An aspartate, the second of a pair in a surface loop, marked the binding site on the quinol monooxygenase YgiN from Actinomycetes. Nearby lay a proline-bearing loop and several hydrophobic side chains.

Target sequence: MSEPVAVSARLFPDPAHLDAAVASVLAAVGGVRAEEGCEQYDPHLADDGSLLIVERWSSREALAAHDTGSAVQVLRDGLEGLMIAPAQVTVAVALD

Starting nanobody sequence: EVQLVESGGGVVQPGGSLRLSCAASGFTLSDASIYWYRQAAGIERELIASINIRGQPMYVDSVKGRFTISRDNSENTMYLQMNSLRAEDTGLYYCAALRFDPSEPKFLLYWGQGTLVTVSS

Co-folded model of the target and the binder:
């Protein structure tokens, strides 16, 4: 079994659509958190108006299932047309 | 009390240049992400350029290489230098500032009144 992974996802909404982008992310949270292997999925509003989602998955396999799952597709559909740049996603493993 | 005032619009021939200004009062520009939008007749307002609180600019493809966003913190003013202007650049240009309002708490987007740019031969 692979080790747990951390994920940092930055989303860059058009500020004219910020409230709709936030609503779409919040609508997805419950579904994502219910997925097997999701240990953390916490959205934040950053100080520059971008969104930061802090995530932890029990394995790379759990993350891969999330990336193809229905909850993330609901999020992608809700964000359609609201973003000004591609998301920036970093996957990391613990350094202990 | 937050105000943004655009100026520098006017009539220019294709290939010409204009420099738009956005003067801020009621807040410090360097504490906000700042945006330029434009609105052509009959079209929704569209984002064309931005500069975030870290000073990193962004441009949409249609203006990249022709427009430059900059900020003068000593004058609390943002600028949009527009070069190689085309007829399709005609429109009303707005600056906007995205600021955190701790009383909500959330970010709010404040708008200027706009300055008109007309590119015609």
């Amino acid at each position: 079994m692979s080790e747990p992974v951390a994920v940092s996802a930055r989303l860059f909404p058009d500020p004219a659509h910020l409230d709709a982008a936030v609503a779409s992310v919040l609508a997805a949270v419950g579904g994502v958190r219910a997925e097997e292997g999701c240990e953390q999925y916490d959205p934040h509003l950053a100080d520059d108006g971008s969104l930061l989602i802090v995530e932890r998955w029990s394995s790379r396999e759990a993350l891969a299932a999330h990336d193809t799952g229905s909850a993330v597709q609901v999020l992608r559909d809700g964000l359609e047309g609201l973003m000004i740049a591609p998301a920036q996603v970093t996957v990391a493993v613990a350094l202990d | 009390e937050v105000q943004l005032v655009e100026s520098g619009g006017g009539v220019v021939q294709p290939g010409g240049s204009l420099r738009l200004s956005c003067a801020a009062s009621g807040f410090t520009l360097s504490d906000a992400s700042i945006y330029w939008y434009r609105q052509a007749a009959g079209i929704e307002r569209e984002l064309i350029a931005s500069i975030n609180i870290r000073g990193q600019p962004m441009y949409v493809d249609s203006v990249k290489g022709r427009f430059t966003i900059s900020r003068d913190n000593s004058e609390n003013t943002m600028y949009l230098q527009m070069n190689s202007l085309r007829a399709e650049d005609t429109g009303l240009y707005y600056c906007a500032a995205l600021r955190f309002d701790p009383s909500e708490p959330k970010f709010l987007l404040y708008w200027g009144q706009g300055t008109l740019v007309t590119v015609s031969s």

All structures and outcomes described here were computed, and none was measured. Numbering runs sequentially along each chain, not by an antibody scheme.

In the starting model, binder Ser33 hydrogen-bonded to the backbone of target Asp48, binder Ile53 rested against target Asp47, and binder Phe107 covered target Leu45, Ala46, Asp47 and Gly49. Binder Tyr35, Tyr37, Leu98 and Leu109 gathered around the target's Asp14, Pro15 and Ala16, while binder Leu47 and Met58 met target Ile84. This design was the first running best.

## Variant 1

Ser33 to Asp in CDR1 and Phe107 to Pro in CDR3 sent predicted binding downward. The model could not place this nanobody reliably. The aspartate may have been repelled by the target's acidic loop, and proline offered little to replace the aromatic ring beside target Leu45.

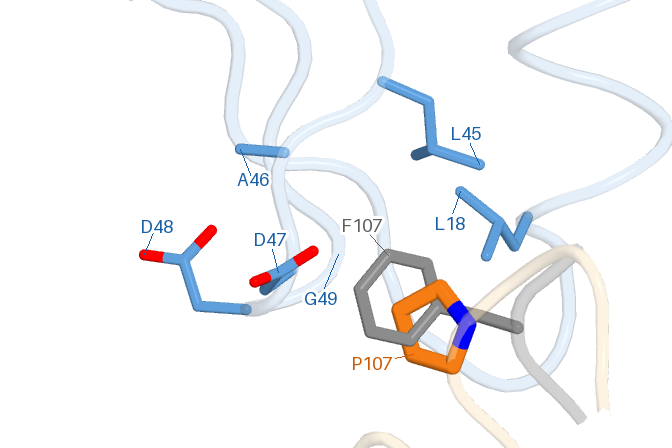
Phe107 to Pro is shown with the old side chain gray, the new one orange, and target residues including Leu45 and Asp47 blue. Dashes in these pictures mark polar contacts in a single prediction; some don't hold up in repeat predictions, and the text doesn't count them.

## Variant 2

Ser33 to Asn with Tyr35 to Trp, both in CDR1, was predicted to bind far more loosely than the running best. No dependable complex emerged. Tyr35 had lain against target Pro15, where the larger indole may not have fitted, but its effect could not be separated from that of the asparagine.

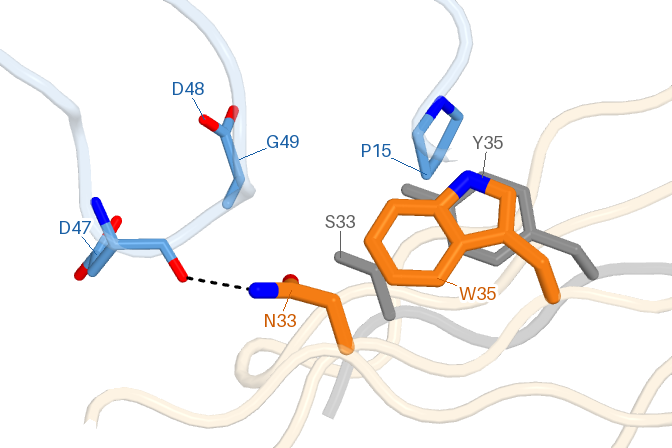
Ser33 to Asn and Tyr35 to Trp appear with target Pro15, Asp47 and Asp48.

## Variant 3

Computed against the running best, Ser33 to Lys, Met58 to Lys and Leu109 to Ile were strongly negative for binding. The resulting pose was uncertain. Two long, charged chains replaced a small hydrogen-bonding group at target Asp48 and a nonpolar contact with target Ile84, and the reshaped side chain beside target Pro15 may also have mattered.

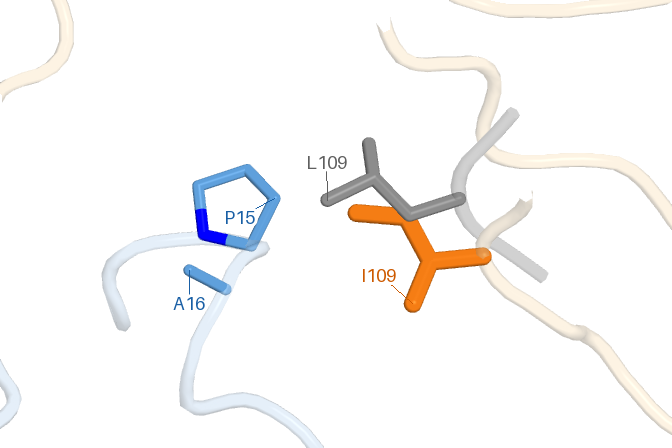
Leu109 to Ile is drawn with target Pro15 and Ala16.

## Variant 4

The variant with Ser33 to Ile and Leu109 to Arg was expected to bind much less strongly than the running best. Its orientation was unresolved. Isoleucine lacked the hydroxyl available for bonding to the backbone of target Asp48, and arginine probably suited the nonpolar target Pro15 and Ala16 poorly.

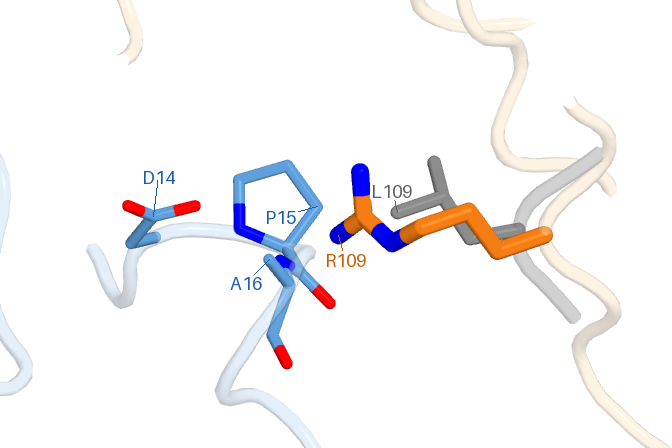
Leu109 to Arg is laid onto the earlier pose beside target Asp14, Pro15 and Ala16.

## Variant 5

With the running best as reference, Asn52 to Tyr and Pro57 to Ile, both in CDR2, gave better predicted binding. Asn52 had only grazed target Asp48, whereas the tyrosine lay against both Asp48 and Phe12 of the target. Position 57 made no lasting contact before or after.

The nanobody also shifted. Its Leu47 reached target Pro15, while its Tyr37, Ile53 and Leu98 drew away from target Ala16, Asp47 and Leu18, respectively. The added aromatic surface was a plausible source of the gain, though it was not tested alone. Both changes were carried forward.

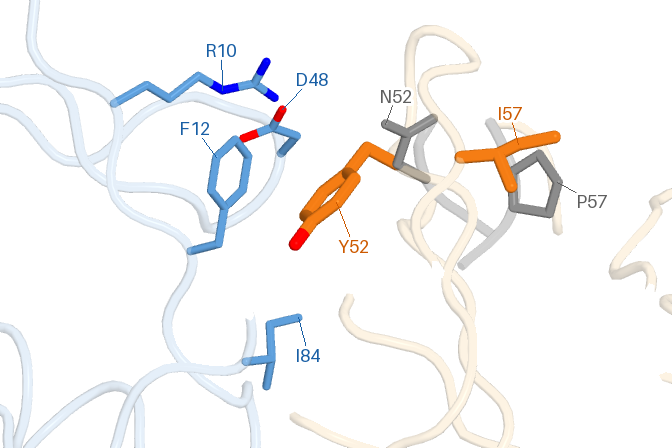
Asn52 to Tyr and Pro57 to Ile appear with target Phe12, Asp48 and Ile84.

## Variant 6

After Ser33 to Arg and Tyr52 to Asn, modelled binding moved sharply downward, and no trustworthy pose remained. The reversion removed the ring that had met target Phe12. Arginine might seem a natural partner for an acidic loop, but it was probably too long for a position so near the backbone of target Asp48.

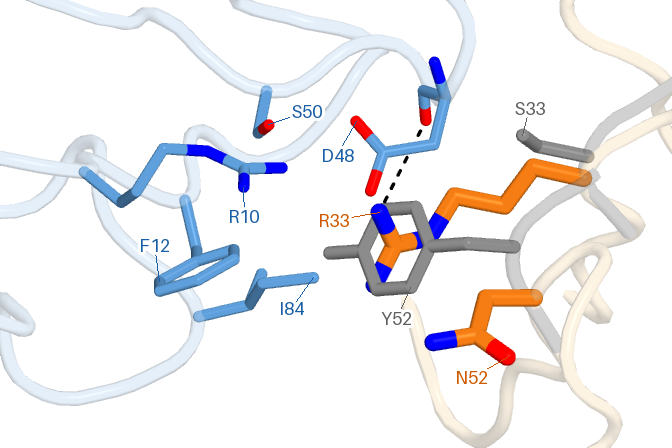
Ser33 to Arg and Tyr52 to Asn are shown with target Phe12, Asp48 and Ser50.

## Variant 7

For Ser33 to Asn, Tyr52 to Thr and Phe107 to Tyr, the predicted direction of binding was upward. Asn33 hydrogen-bonded to the backbone of target Asp47 instead of Asp48, while still leaning on Asp48. Thr52 kept contact with target Asp48 but gave up Phe12, and Tyr107 retained target Leu45 and Asp47 but not Leu18.

The pose shifted again. Binder Ile53 returned to target Asp47, binder Tyr37 regained target Ala16 and bonded to its backbone, and binder Leu47 left target Pro15. All three changes entered the running best and shared the credit. Since asparagine was acceptable here, tryptophan became the likelier culprit in variant 2.

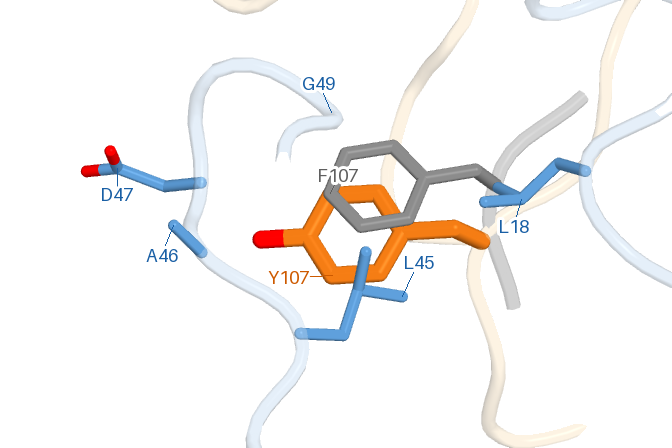
Phe107 to Tyr is drawn with target Leu18, Leu45 and Asp47.

## Variant 8

Asn33 to Ser, Thr52 to Asn and Leu108 to Phe were flagged by the model as probably looser in binding than the running best. Serine lost the bond to the backbone of target Asp47 and scarcely reached Asp48. That seemed the likeliest cause, because Asn52 still met target Asp48 and position 108 stayed off the interface. New contacts from binder Phe100 and Tyr107 did not make up the difference.

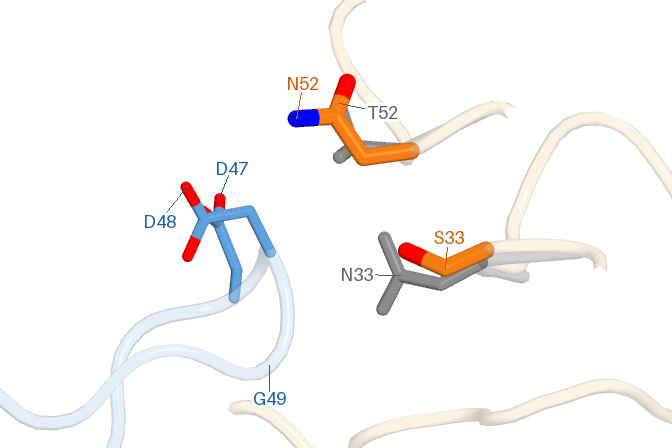
Asn33 to Ser and Thr52 to Asn appear with target Asp47, Asp48 and Gly49.

## Variant 9

Leu29 to Ile, Thr52 to Ser and Ile53 to Thr had a negative computed effect on binding. Position 29 had no regular target partner in either form. The two CDR2 side chains had fitted against the target's aspartate pair, but their smaller replacements only brushed it, suggesting that this loop needed some bulk against it despite its charge.

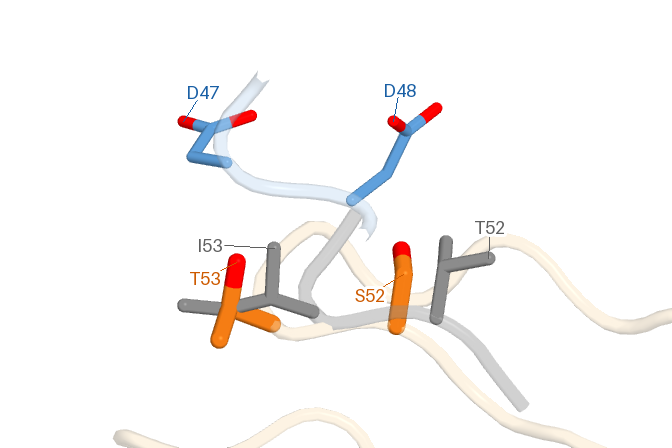
Ile53 to Thr and Thr52 to Ser are shown with target Asp47 and Asp48.

## Variant 10

With Asn33 to Ser and Ile53 to Thr, the nanobody was predicted to bind far less strongly than the running best. The hydrogen bond to the backbone of target Asp47 disappeared, and both new residues merely skimmed Asp47 and Asp48. Shortening two side chains at once apparently left that loop poorly held.

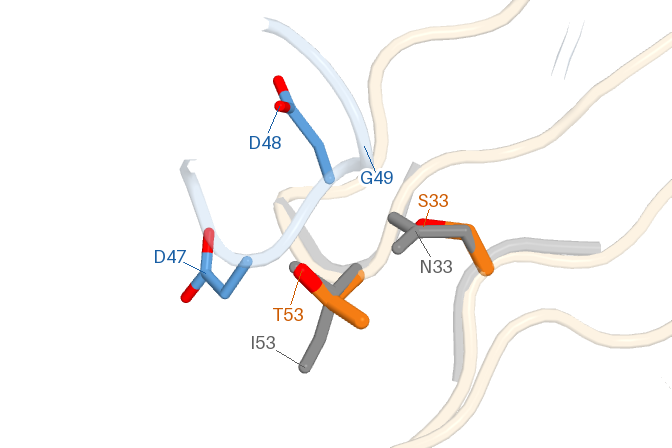
Asn33 to Ser and Ile53 to Thr are drawn with target Asp47, Asp48 and Gly49.

## Variant 11

Tyr35 to Met, Thr52 to Asn and Leu98 to Ile came out far worse than the running best in the prediction. The model settled on no clear arrangement. Losing the ring on target Pro15 may have been costly, since aromatic faces stack well on proline, but the former contacts with target Asp48 and Leu18 were also at stake.

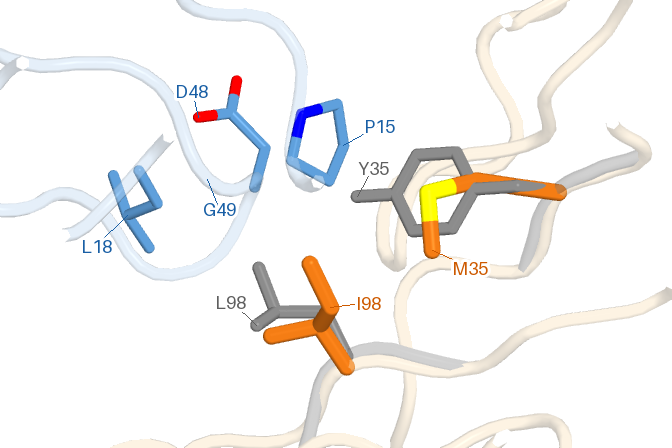
Leu98 to Ile and Tyr35 to Met are laid onto the earlier pose near target Pro15 and Leu18.

## Variant 12

Following Ile53 to Thr and Arg54 to Gln in CDR2, modelled binding fell steeply. Ile53 had pressed against both target aspartates, whereas threonine hardly reached Asp47. Glutamine also gave up the salt bridge between Arg54 and target Asp47. Either loss could have explained the result.

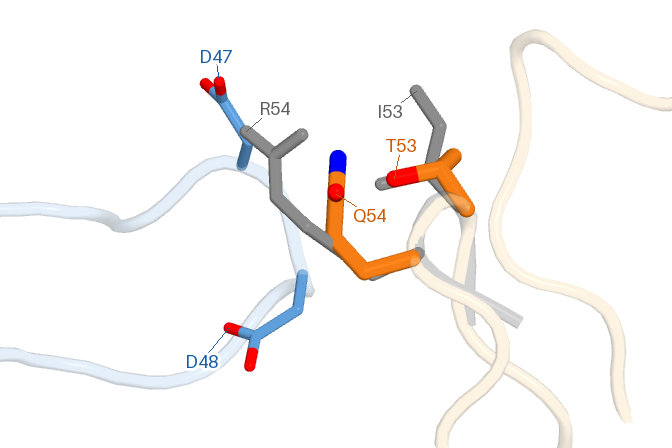
Ile53 to Thr and Arg54 to Gln appear with target Asp47 and Asp48.

## Variant 13

Asn33 to Arg and Met58 to Val took predicted binding a long way down, with no credible pose. Met58 had by then been only a faint neighbour of target Ile84, so suspicion fell on position 33. As in variant 6, arginine probably crowded a place where a compact residue had bonded to the target backbone.

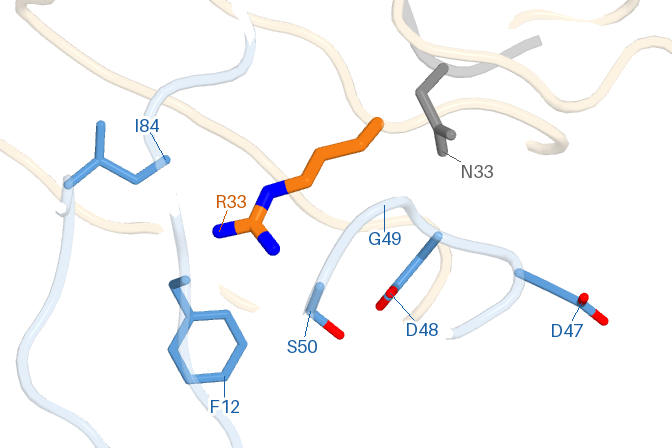
Asn33 to Arg is shown with target residues including Phe12, Asp47 and Asp48.

## Variant 14

Asn33 to Ser, Thr52 to Asn and Ile53 to Thr were expected to give much looser binding than the running best. Asn52 gained a hydrogen bond to target Asp48, and Ser33 still lay against that residue. Target Asp47, however, lost its backbone bond to binder position 33, most of its contact with position 53, and its salt bridge to Arg54. The new bond apparently could not repay those losses.

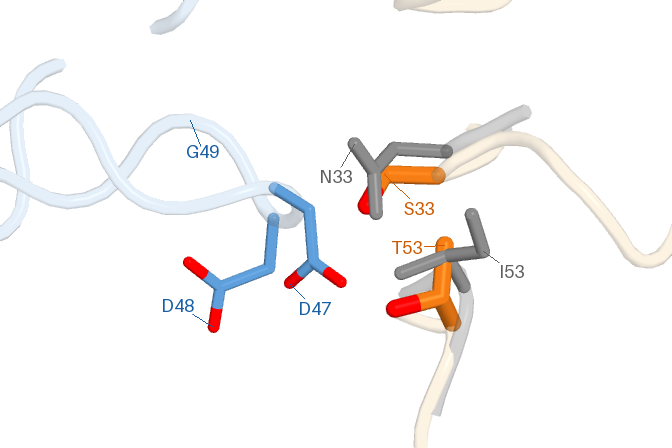
Asn33 to Ser and Ile53 to Thr appear beside target Asp47, Asp48 and Gly49.

## Variant 15

The computed outcome of Asn33 to Asp and Tyr35 to Arg was strongly negative for binding. The complex could not be modelled with assurance. Aspartate kept the size of asparagine but presumably brought like charge toward target Asp47 and Asp48, while arginine removed the aromatic partner of target Pro15.

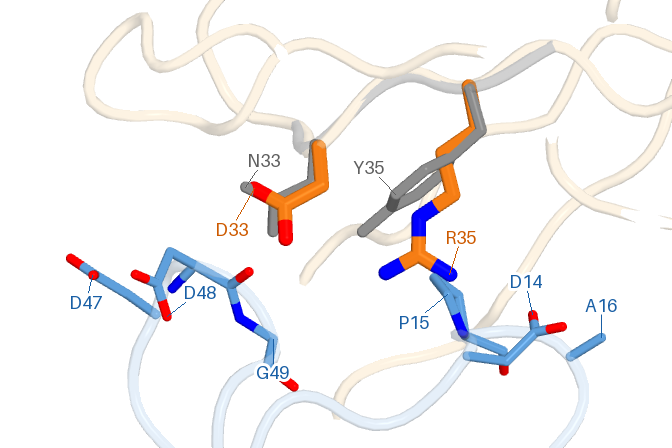
Tyr35 to Arg and Asn33 to Asp are laid onto the earlier pose near target Pro15, Asp47 and Asp48.

## Variant 16

The variant carrying Arg54 to Gln and Phe100 to Leu was predicted to bind more strongly than the running best. The salt bridge to target Asp47 was lost, but Leu100 in CDR3 settled against target Leu45 and Asp47, where phenylalanine had made no persistent contact. Binder Tyr107 also gained contacts with target Leu18 and Gly49 and a hydrogen bond to the backbone of Ala46.

A better-seated CDR3 seemed to outweigh the missing charge pair, which suggested that Ile53 had been the greater loss in variant 12. Both changes were carried forward.

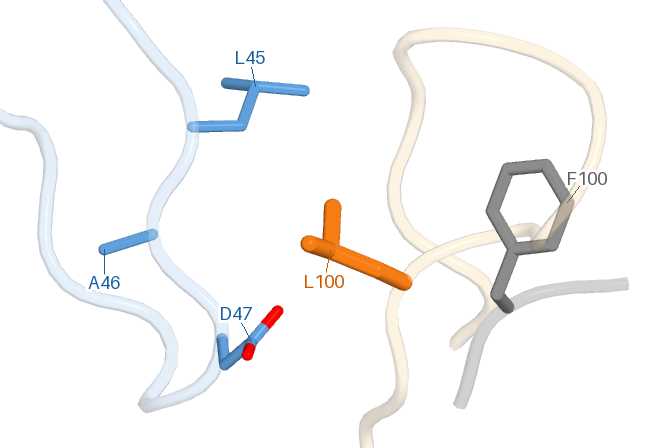
Phe100 to Leu is drawn with target Leu45, Ala46 and Asp47.

## Variant 17

Thr52 to Arg, Pro105 to Ile and Tyr107 to His gave far worse predicted binding than the running best. Tyr107 had nestled among target Leu18, Leu45, Ala46 and Gly49, bonding to the backbones of Ala46 and Ser50. Histidine kept none of this, which was probably the main cost. Ile105 lost a marginal touch on target Leu45, and Arg52 added target Phe12 to its contact with Asp48 without rescuing the variant.

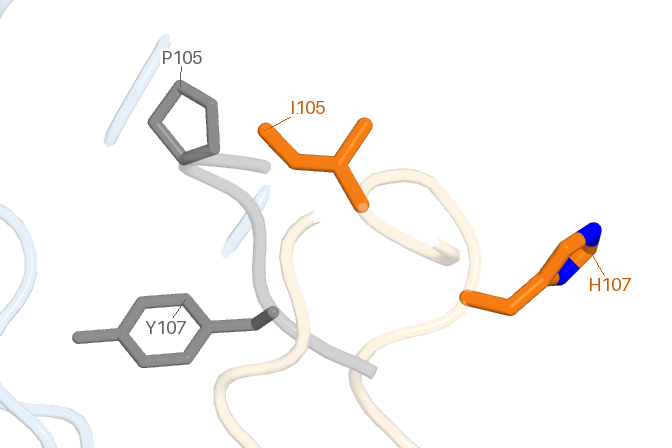
Tyr107 to His and Pro105 to Ile are shown with the old binder laid onto the new pose and no target residue near enough to draw.

## Variant 18

After Pro105 to Arg and Tyr107 to Lys, modelled binding dropped far below that of the running best. Arg105 lost the proline's slight contact with target Leu45. Lys107 still reached target Leu18 and Leu45 and formed a salt bridge with Asp19, but the backbone hydrogen bonds were gone. A flexible, charged chain seemed a poor substitute for a rigid ring bearing a hydroxyl.

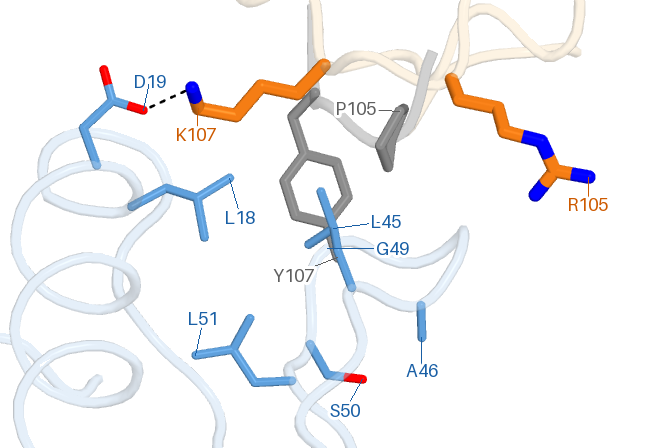
Tyr107 to Lys and Pro105 to Arg appear with target residues including Leu18, Asp19 and Leu45.

## What YgiN wanted from a binder

The overall best was variant 16, which had a confidently modelled interface and was predicted to bind far better than the start. It carried Ser33 to Asn, Asn52 to Thr, Arg54 to Gln, Pro57 to Ile, Phe100 to Leu and Phe107 to Tyr.

Final sequence: EVQLVESGGGVVQPGGSLRLSCAASGFTLSDANIYWYRQAAGIERELIASITIQGQIMYVDSVKGRFTISRDNSENTMYLQMNSLRAEDTGLYYCAALRLDPSEPKYLLYWGQGTLVTVSS

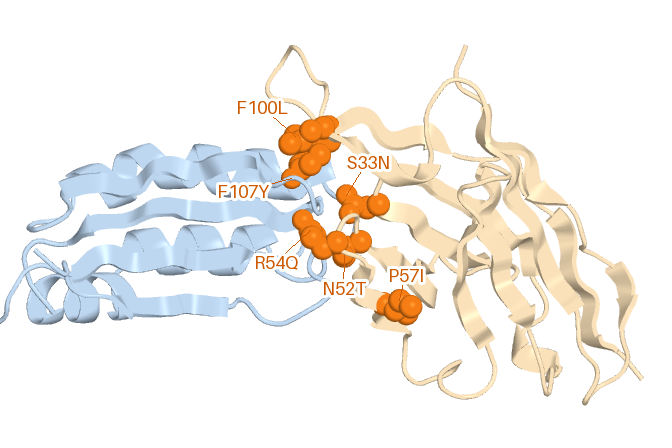
The whole final complex shows the target in pale blue, the binder in pale orange, and the side chains that differ from the start as orange spheres.

At the target's Asp47 and Asp48, the predictions favored close fit and backbone hydrogen bonding over opposite charge. The binder supplied these through a compact, neutral Asn33 and a hydrophobic Ile53, supported by Thr52. Beside target Leu45, the favored binder residues were Leu100 and Tyr107, with the tyrosine both covering nonpolar surface and bonding to backbone. Around target Asp14, Pro15, Ala16 and Leu18, the best design kept aromatic Tyr35, hydrogen-bonding Tyr37, and hydrophobic Leu98, Leu109 and Trp111, while its Leu47 covered target Ile84.

The predictions disfavored variants that put charge or hydrophobic bulk at binder position 33, shortened Ile53, replaced Tyr35, or gave up the six-membered ring at 107. Because every variant combined changes, these preferences remained inferences. Together they pointed toward a binder that fitted the acidic loop snugly and did not trade that fit for a salt bridge.